The target was a TonB C-terminal domain-containing protein from a Gemmatimonadales bacterium: MGPGSGRGAGEGGAIRPPELRDLAFPFDNPPKELRGASLDVTFWVRMDGRVERYRVQPQITDRGYARKFDEVIRAFRFTPARAPDGSRIAGTTTVTFTLPGKRSS

The starting design was a 74-residue minibinder: SRIIRYSDGRYAIEETERTRVIYPAAGGNYIVIRTRDRRFTFYDANGNVVLREFQRTSYQEEISAAELAALLAA

Computed backbone of the complex, before any changes:
């Protein structure tokens, strides 16, 4: 349905964001300084569900952990973002990772 | 909740919450905002928490009063 319908909704309407797919076990023991930290990772997700790039806040300063983190993050797969008409598009989403503080029990 | 088991004794627990907010729009239609919160807690083989993940996704759509009635009846 064209004019006067829900077409205007596409302009500011519902883009469905990417969602995490198949979850491999992502991380090992965080360094002491990151225990209990929350990391906000914004993913730029391609139409095929692969990670194009990402930004993590706050930055990980431990080089060894940052390297492991990068390997895991780049292996993530998402359902792609969807335009209002259902077609696959590139999109972004943010996932918050909270590293253990202590008390695993 | 959902349990995800790995072959080496590690596991995760996924908890998903869905919420929606509905408000009137112009022309007798309604806006529905749907939010899905997915929370994962990952455990090592000894049961220690290794990581928590949280993803919130949301989108909105405009629906008719008839569609809203059908939605609320489900």
């Amino acid at each position: 349905m064209g004019p006067g319908s829900g077409r205007g909704a596409g302009e500011g309407g519902a883009i469905r964001p990417p969602e995490l797919r198949d979850l491999a076990f992502p991380f090992d023991n965080p360094p002491k300084e990151l225990r209990g930290a929350s990391l906000d990772v914004t993913f730029w997700v391609r139409m095929d569900g692969r990670v194009e790039r990402y930004r993590v806040q706050p930055q990980i300063t431990d080089r060894g952990y940052a390297r492991k983190f990068d390997e895991v993050i780049r292996a993530f797969r998402f359902t792609p973002a969807r335009a209002p008409d259902g077609s696959r598009i590139a999109g972004t989403t943010t996932v918050t990772f909270t590293l253990p503080g202590k008390r695993s029990s | 909740s959902r349990i995800i088991r790995y072959s080496d004794g590690r596991y995760a627990i996924e908890e998903t919450e869905r919420t929606r907010v509905i408000y009137p729009a112009a022309g007798g239609n309604y806006i529905v905002i749907r939010t899905r919160d997915r929370r994962f807690t990952f455990y090592d083989a000894n049961g220690n928490v290794v990581l928590r993940e949280f993803q919130r996704t949301s989108y909105q759509e405009e629906i008719s009063a008839a569609e809203l009635a059908a939605l609320l009846a489900a």

The binder's fourth strand paired with the target strand running from Thr93 to Leu99. Binder side chains also reached the target's Ala14 to Asp28 stretch, which presented charged residues, exposed backbone and a nonpolar patch around Leu23, Phe25 and Pro26. All structures and effects on binding were computed, not measured. Each variant was made from the incumbent, the best design so far, and compared with it.

Gln55→Glu/Tyr59→Phe altered the binder's fourth strand. Gln55 had hydrogen-bonded to target Thr93 and the backbone of Pro18 and Leu20, while Tyr59 had rested on target Ala14 and Arg16, hydrogen-bonding to the latter. Predicted affinity was much lower, and no reliable pose emerged. Glutamate lacks glutamine's amide donor and phenylalanine lacks the hydroxyl, so either replacement could have been responsible.

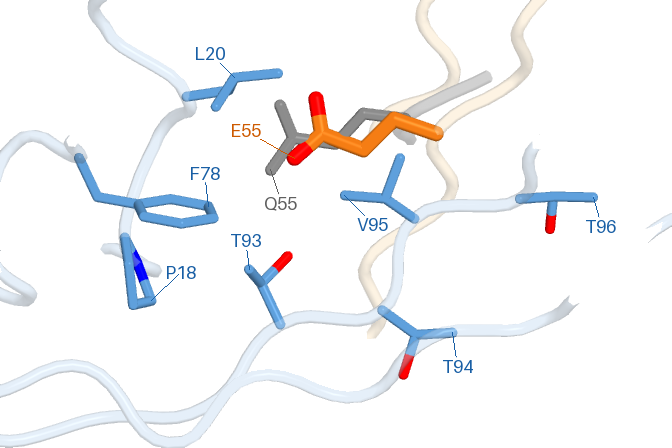
Gln55→Glu near target Pro18, Leu20 and Thr93, with the old side chain gray, the new one orange and target residues blue. Only one of the repeated predictions is pictured each time, with dashes for its possible hydrogen bonds; only those that persist from model to model count as bonds in the text.

In Tyr6→Gln/Tyr59→Gly, the binder gave up Tyr59 along with Tyr6, which had lain against target Phe25 and hydrogen-bonded to the Leu23 backbone. Predicted affinity decreased sharply. The binding mode became uncertain, plausibly because aromatic surface vanished at both ends of the interface.

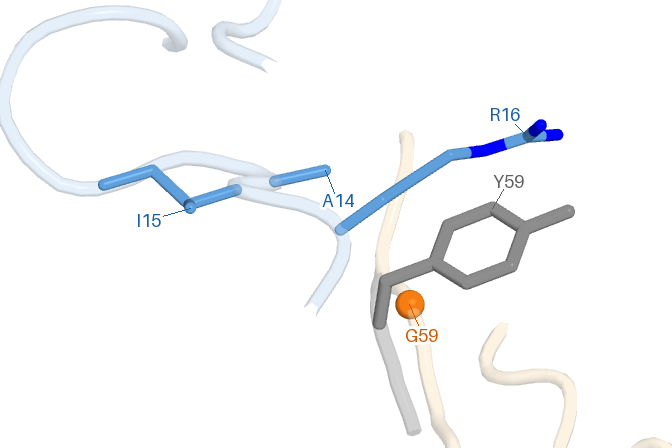
Tyr59→Gly, laid onto the earlier pose, beside target Ala14, Ile15 and Arg16.

Leu51→Gln changed a binder side chain nestled among target Pro26, Phe27, Phe97 and Leu99. The variant had lower predicted affinity and could not be placed with confidence. An amide there would probably shed water without finding hydrogen-bond partners.

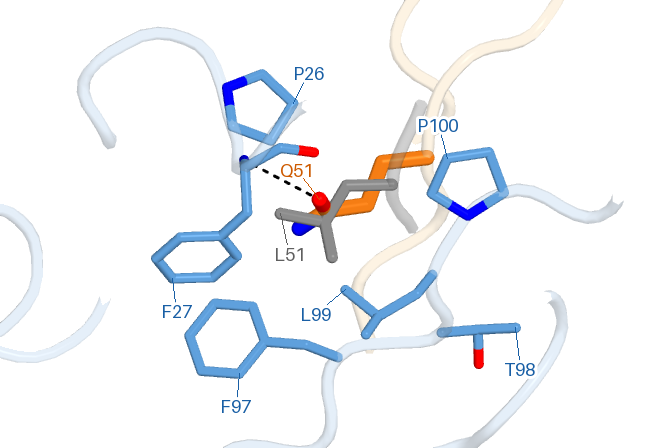
Leu51→Gln among target Pro26, Phe27, Phe97 and Leu99.

Binder Phe54, the site of Phe54→Met, had paired its backbone with target Thr96 and packed against that residue. Predicted affinity decreased, with no dependable pose. Methionine can make the same backbone bonds, so the ring may have mattered for packing or for steadying the strand.

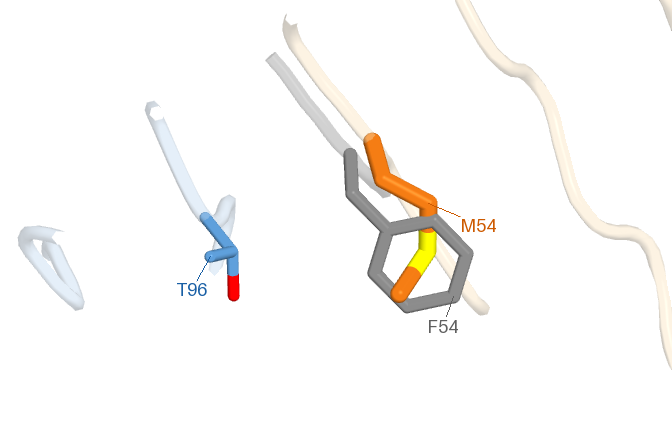
Phe54→Met opposite target Thr96.

Arg38→Glu reversed the charge of a binder residue that had hydrogen-bonded to the backbone of target Leu20. Predicted affinity was lower and the complex poorly defined. A carboxylate cannot donate that bond, and nearby target Glu19 may have repelled it.

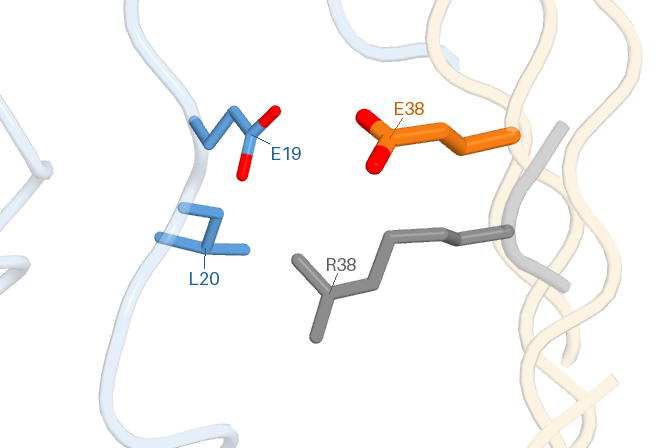
Arg38→Glu beside target Glu19 and Leu20.

Glu53→Tyr/Thr57→His enlarged two binder side chains. Glu53 had leaned on target Phe97, and Thr57 had touched target Pro17 and hydrogen-bonded to Glu19. The pair decreased predicted affinity and left the pose unresolved. Either ring might have crowded the interface.

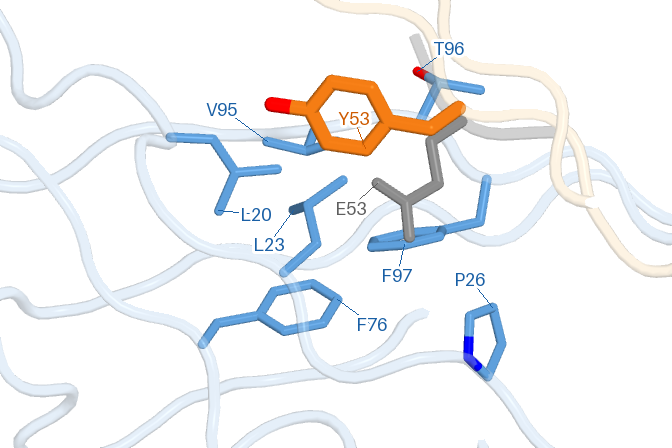
Glu53→Tyr near target Phe76, Val95 and Phe97.

Tyr59→Pro returned to the binder tyrosine lying over target Ala14 and Arg16. A large decrease in predicted affinity followed, without a credible pose. Proline removes both the aromatic ring and the backbone NH, and it probably also distorted the strand.

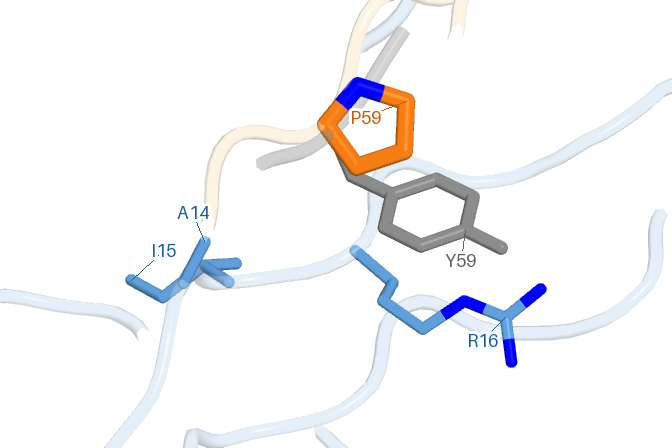
Tyr59→Pro beside target Ala14, Ile15 and Arg16.

Leu51→Met put an unbranched chain where the binder's leucine had met target Pro26, Phe27, Phe97 and Leu99. Predicted affinity increased, and this variant became the incumbent. Met51 kept these partners except Phe27, while binder Tyr59 left target Ala14. Unlike glutamine, methionine preserved the nonpolar character of the position, but the contacts did not explain its advantage over leucine.

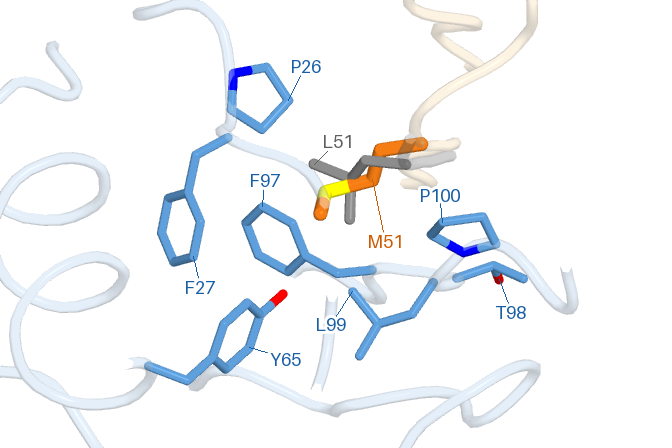
Leu51→Met among target Pro26, Phe27, Phe97 and Leu99.

Binder Tyr59 now rested on target Arg16 and Pro17, and Tyr59→Glu exchanged it for an acid. Predicted affinity was lower. Glu59 touched Arg16 without forming a salt bridge and lost Pro17, suggesting that a broad ring suited this surface better than a complementary charge.

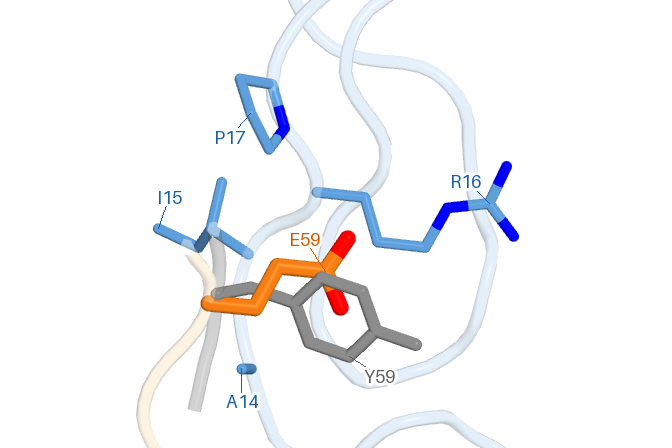
Tyr59→Glu near target Arg16 and Pro17.

Arg56→Thr shortened a binder residue that had only grazed target Thr94. Predicted affinity decreased. Threonine made no lasting contact with the target, and the loss of so marginal an interaction offered little explanation.

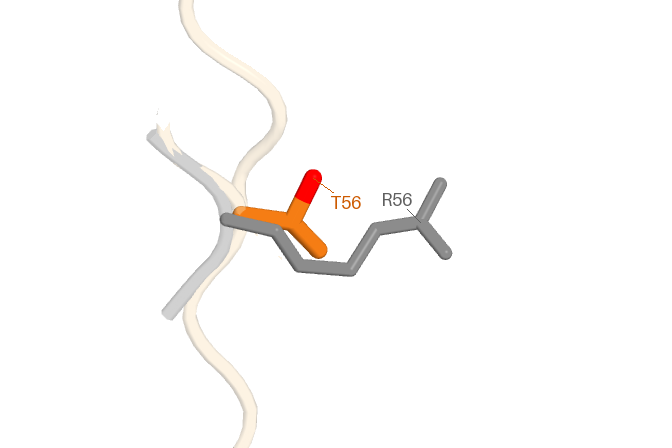
Arg56→Thr, with no target residue close enough to be drawn.

Arg38→Lys kept the positive charge at the binder position bonded to the target's Leu20 backbone. The result was lower predicted affinity. Lysine found no steady partner, and binder Gln55 lost its hydrogen bonds to target Pro18 and Thr93. Charge alone seemed insufficient without arginine's reach and planar array of donors.

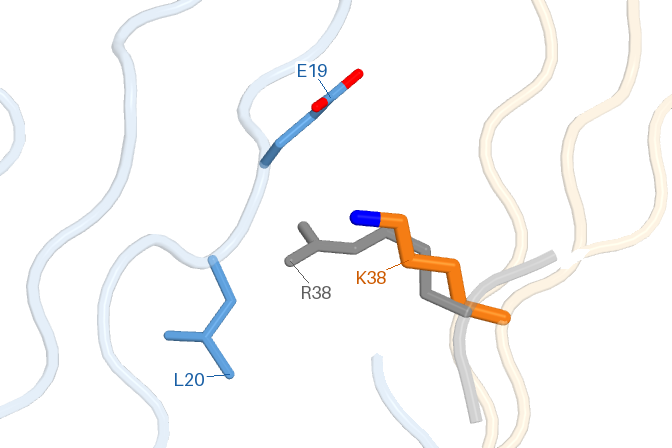
Arg38→Lys beside target Glu19 and Leu20.

Tyr6→Leu substituted an aliphatic chain for the binder ring that had met target Phe25 and bonded to the Leu23 backbone. Predicted affinity decreased. Leucine packed against both residues but could not make the hydrogen bond; the pose shifted, and binder Gln55 lost its bonds to the target backbone. The tyrosine hydroxyl may have helped hold the binder in register.

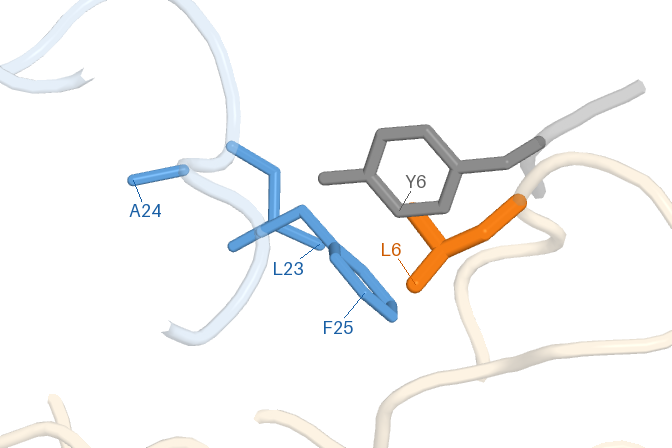
Tyr6→Leu against target Leu23, Ala24 and Phe25.

Asp44→Val affected a binder loop residue that had merely brushed target Phe25. Predicted affinity was far lower, and no trustworthy pose remained. Interface contacts did not account for this. Aspartate often stabilizes turns, so the β-branched valine may have disturbed the binder's own structure.

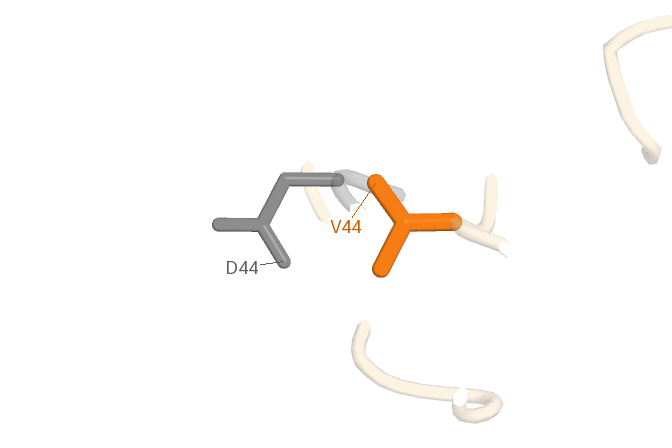
Asp44→Val, with no target residue near enough to be shown.

Arg36→Ser/Gln60→Glu replaced binder Arg36, which had formed a salt bridge with target Glu19, and Gln60, whose backbone had paired with target Ala14. Predicted affinity increased greatly, making this the new incumbent. Ser36 hydrogen-bonded to target Glu19, and binder Arg18 took over the salt bridge. Glu60 lightly touched the target's glycine-rich segment, including Arg7. Less crowding around Glu19 or a better charge balance may have helped, but neither replacement was tested alone.

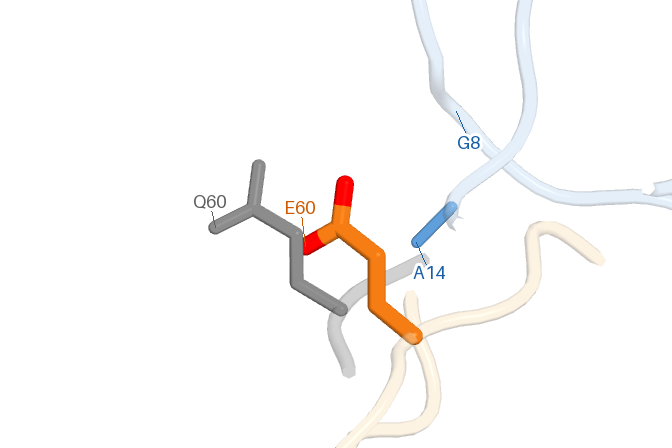
Gln60→Glu near target Gly8 and Ala14.

Arg38→Gly removed the binder side chain that still hydrogen-bonded to the target's Leu20 backbone. Predicted affinity was lower. Glycine made no stable contact, and binder Ser36 lost its bond to target Glu19, suggesting that the arginine also supported neighboring interactions.

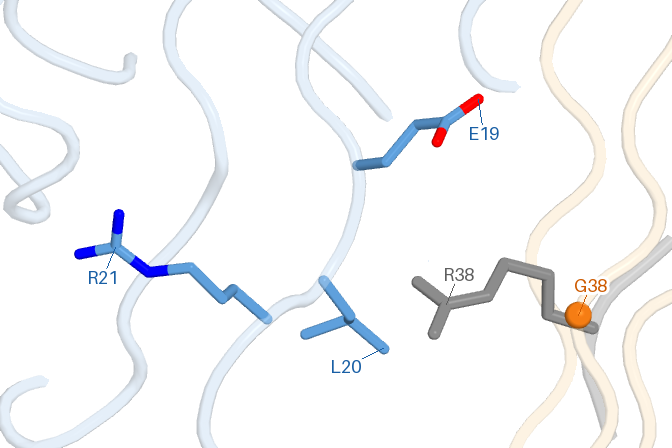
Arg38→Gly near target Glu19, Leu20 and Arg21.

Arg38→Lys was then tried with binder Ser36 and Glu60 present, again replacing the donor to the target's Leu20 backbone. This time predicted affinity decreased steeply. Lysine only skimmed target Glu19 and Leu20, and a backbone bond from binder Glu60 to target Ala14 did not compensate. The guanidinium group again appeared necessary for the bond to Leu20.

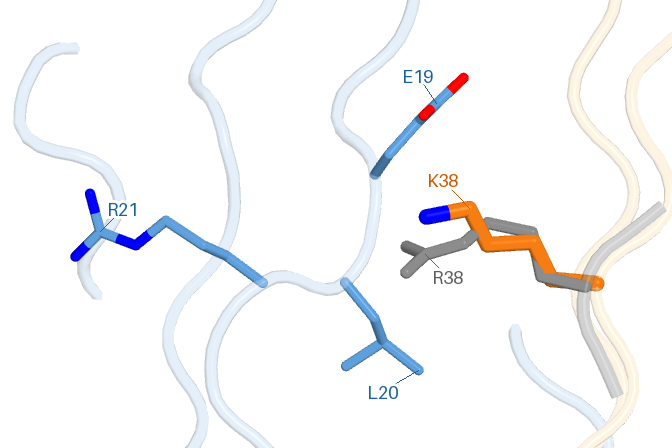
Arg38→Lys next to target Glu19, Leu20 and Arg21.

Glu53→Leu took the charge off a binder residue lying against target Phe76 and Phe97. Predicted affinity was higher, and the variant was carried forward. Leucine retained both partners and added target Val95, while binder Arg38 settled against target Glu19. A moderately sized hydrocarbon probably filled this nonpolar recess without the cost of desolvating a carboxylate.

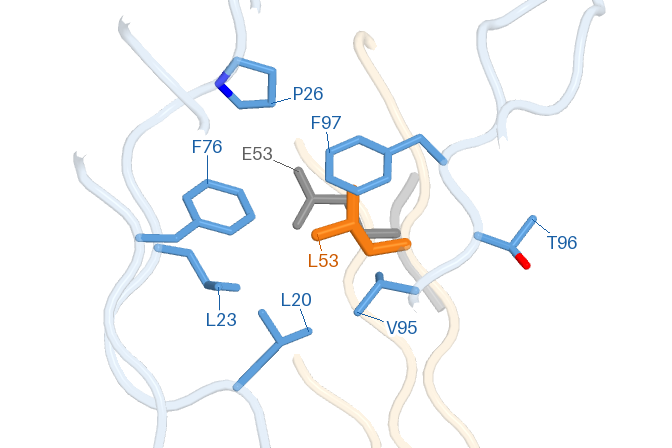
Glu53→Leu among target Phe76, Val95 and Phe97.

Thr19→Glu/Met51→Leu changed binder Thr19, which had no persistent target contact, and Met51, which had touched target Pro26, Phe97 and Leu99. Predicted affinity was essentially unchanged, so the incumbent stayed. The new glutamate also made no steady contact, and leucine met the same partners as methionine. Either nonpolar residue seemed acceptable at position 51 in this background, although the paired replacement could have masked a difference.

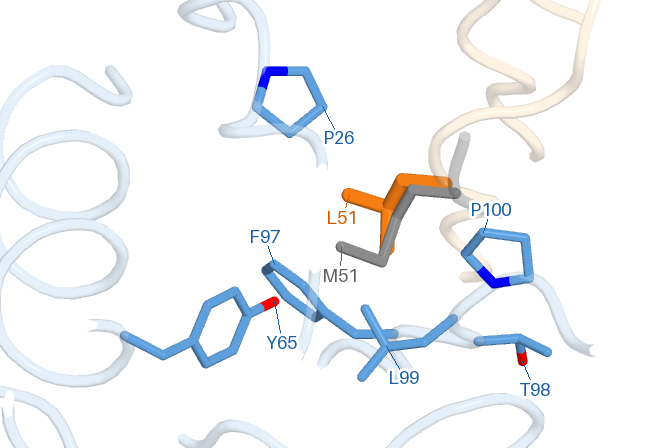
Met51→Leu near target Pro26, Phe97 and Leu99.

Arg38→Trp/Val50→Trp introduced two indoles into the binder. Arg38 had engaged target Glu19 and the Leu20 backbone, and Val50 had lain against target Phe25 and Asp28. Predicted affinity was much lower. Trp50 spread over target Phe25, Pro26, Phe27 and Pro100 and hydrogen-bonded to Asn29, but Trp38 merely packed against Leu20, and binder Tyr6 lost its bond to target Leu23. The added surface apparently did not repay the lost hydrogen bonds, though the effect of Trp50 alone remained unknown.

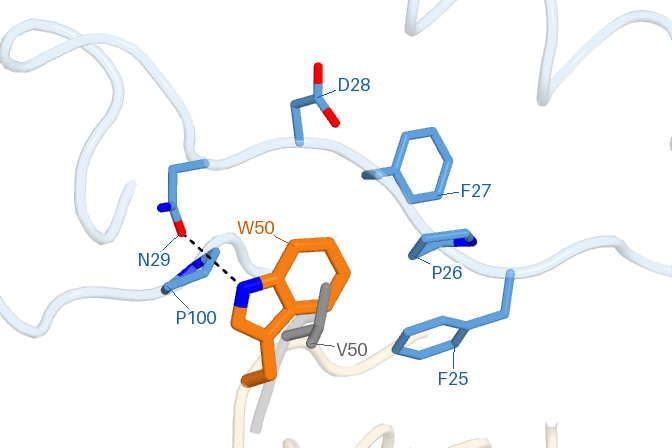
Val50→Trp beside target Phe25, Pro26, Phe27 and Asn29.

The best design overall carried Arg36→Ser/Leu51→Met/Glu53→Leu/Gln60→Glu: SRIIRYSDGRYAIEETERTRVIYPAAGGNYIVIRTSDRRFTFYDANGNVVMRLFQRTSYEEEISAAELAALLAA

Its predicted affinity was much higher than that of the starting design, and its interface was modelled with confidence. Here the backbone of binder Glu60 bonded to target Gly13, while the bonds from binder Ser36 and Arg18 to target Glu19 were no longer evident.

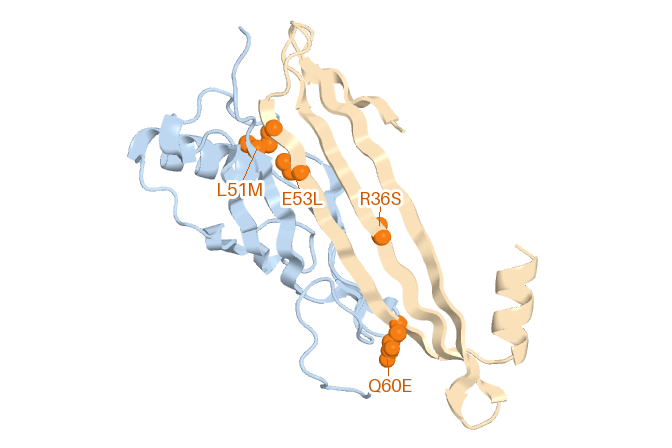
The final complex, with the target pale blue, the binder pale orange and the side chains that differ from the start as orange spheres.

For this target, the predictions favored a binder strand paired through positions 52 and 54 with target Thr98 and Thr96, with phenylalanine preferred to methionine at 54. Beside that pairing they favored nonpolar side chains: methionine or leucine at 51 against target Pro26, Phe97 and Leu99, and leucine at 53 against target Phe76, Val95 and Phe97. Binder Phe40 and Phe42, never varied, covered the patch from target Leu20 to Pro26.

The target's exposed backbone was best served by well-placed donors, namely binder Tyr6 for Leu23, Arg38 for Leu20, and probably Gln55 for Pro18 and Leu20. The predictions also favored tyrosine at 59 over target Arg16 and Pro17, serine at 36 together with glutamate at 60, and keeping binder Asp44 and Arg56 despite their slight contact. They disfavored a polar side chain at 51, proline or an acid at 59, and every substitute tried for Arg38, even lysine.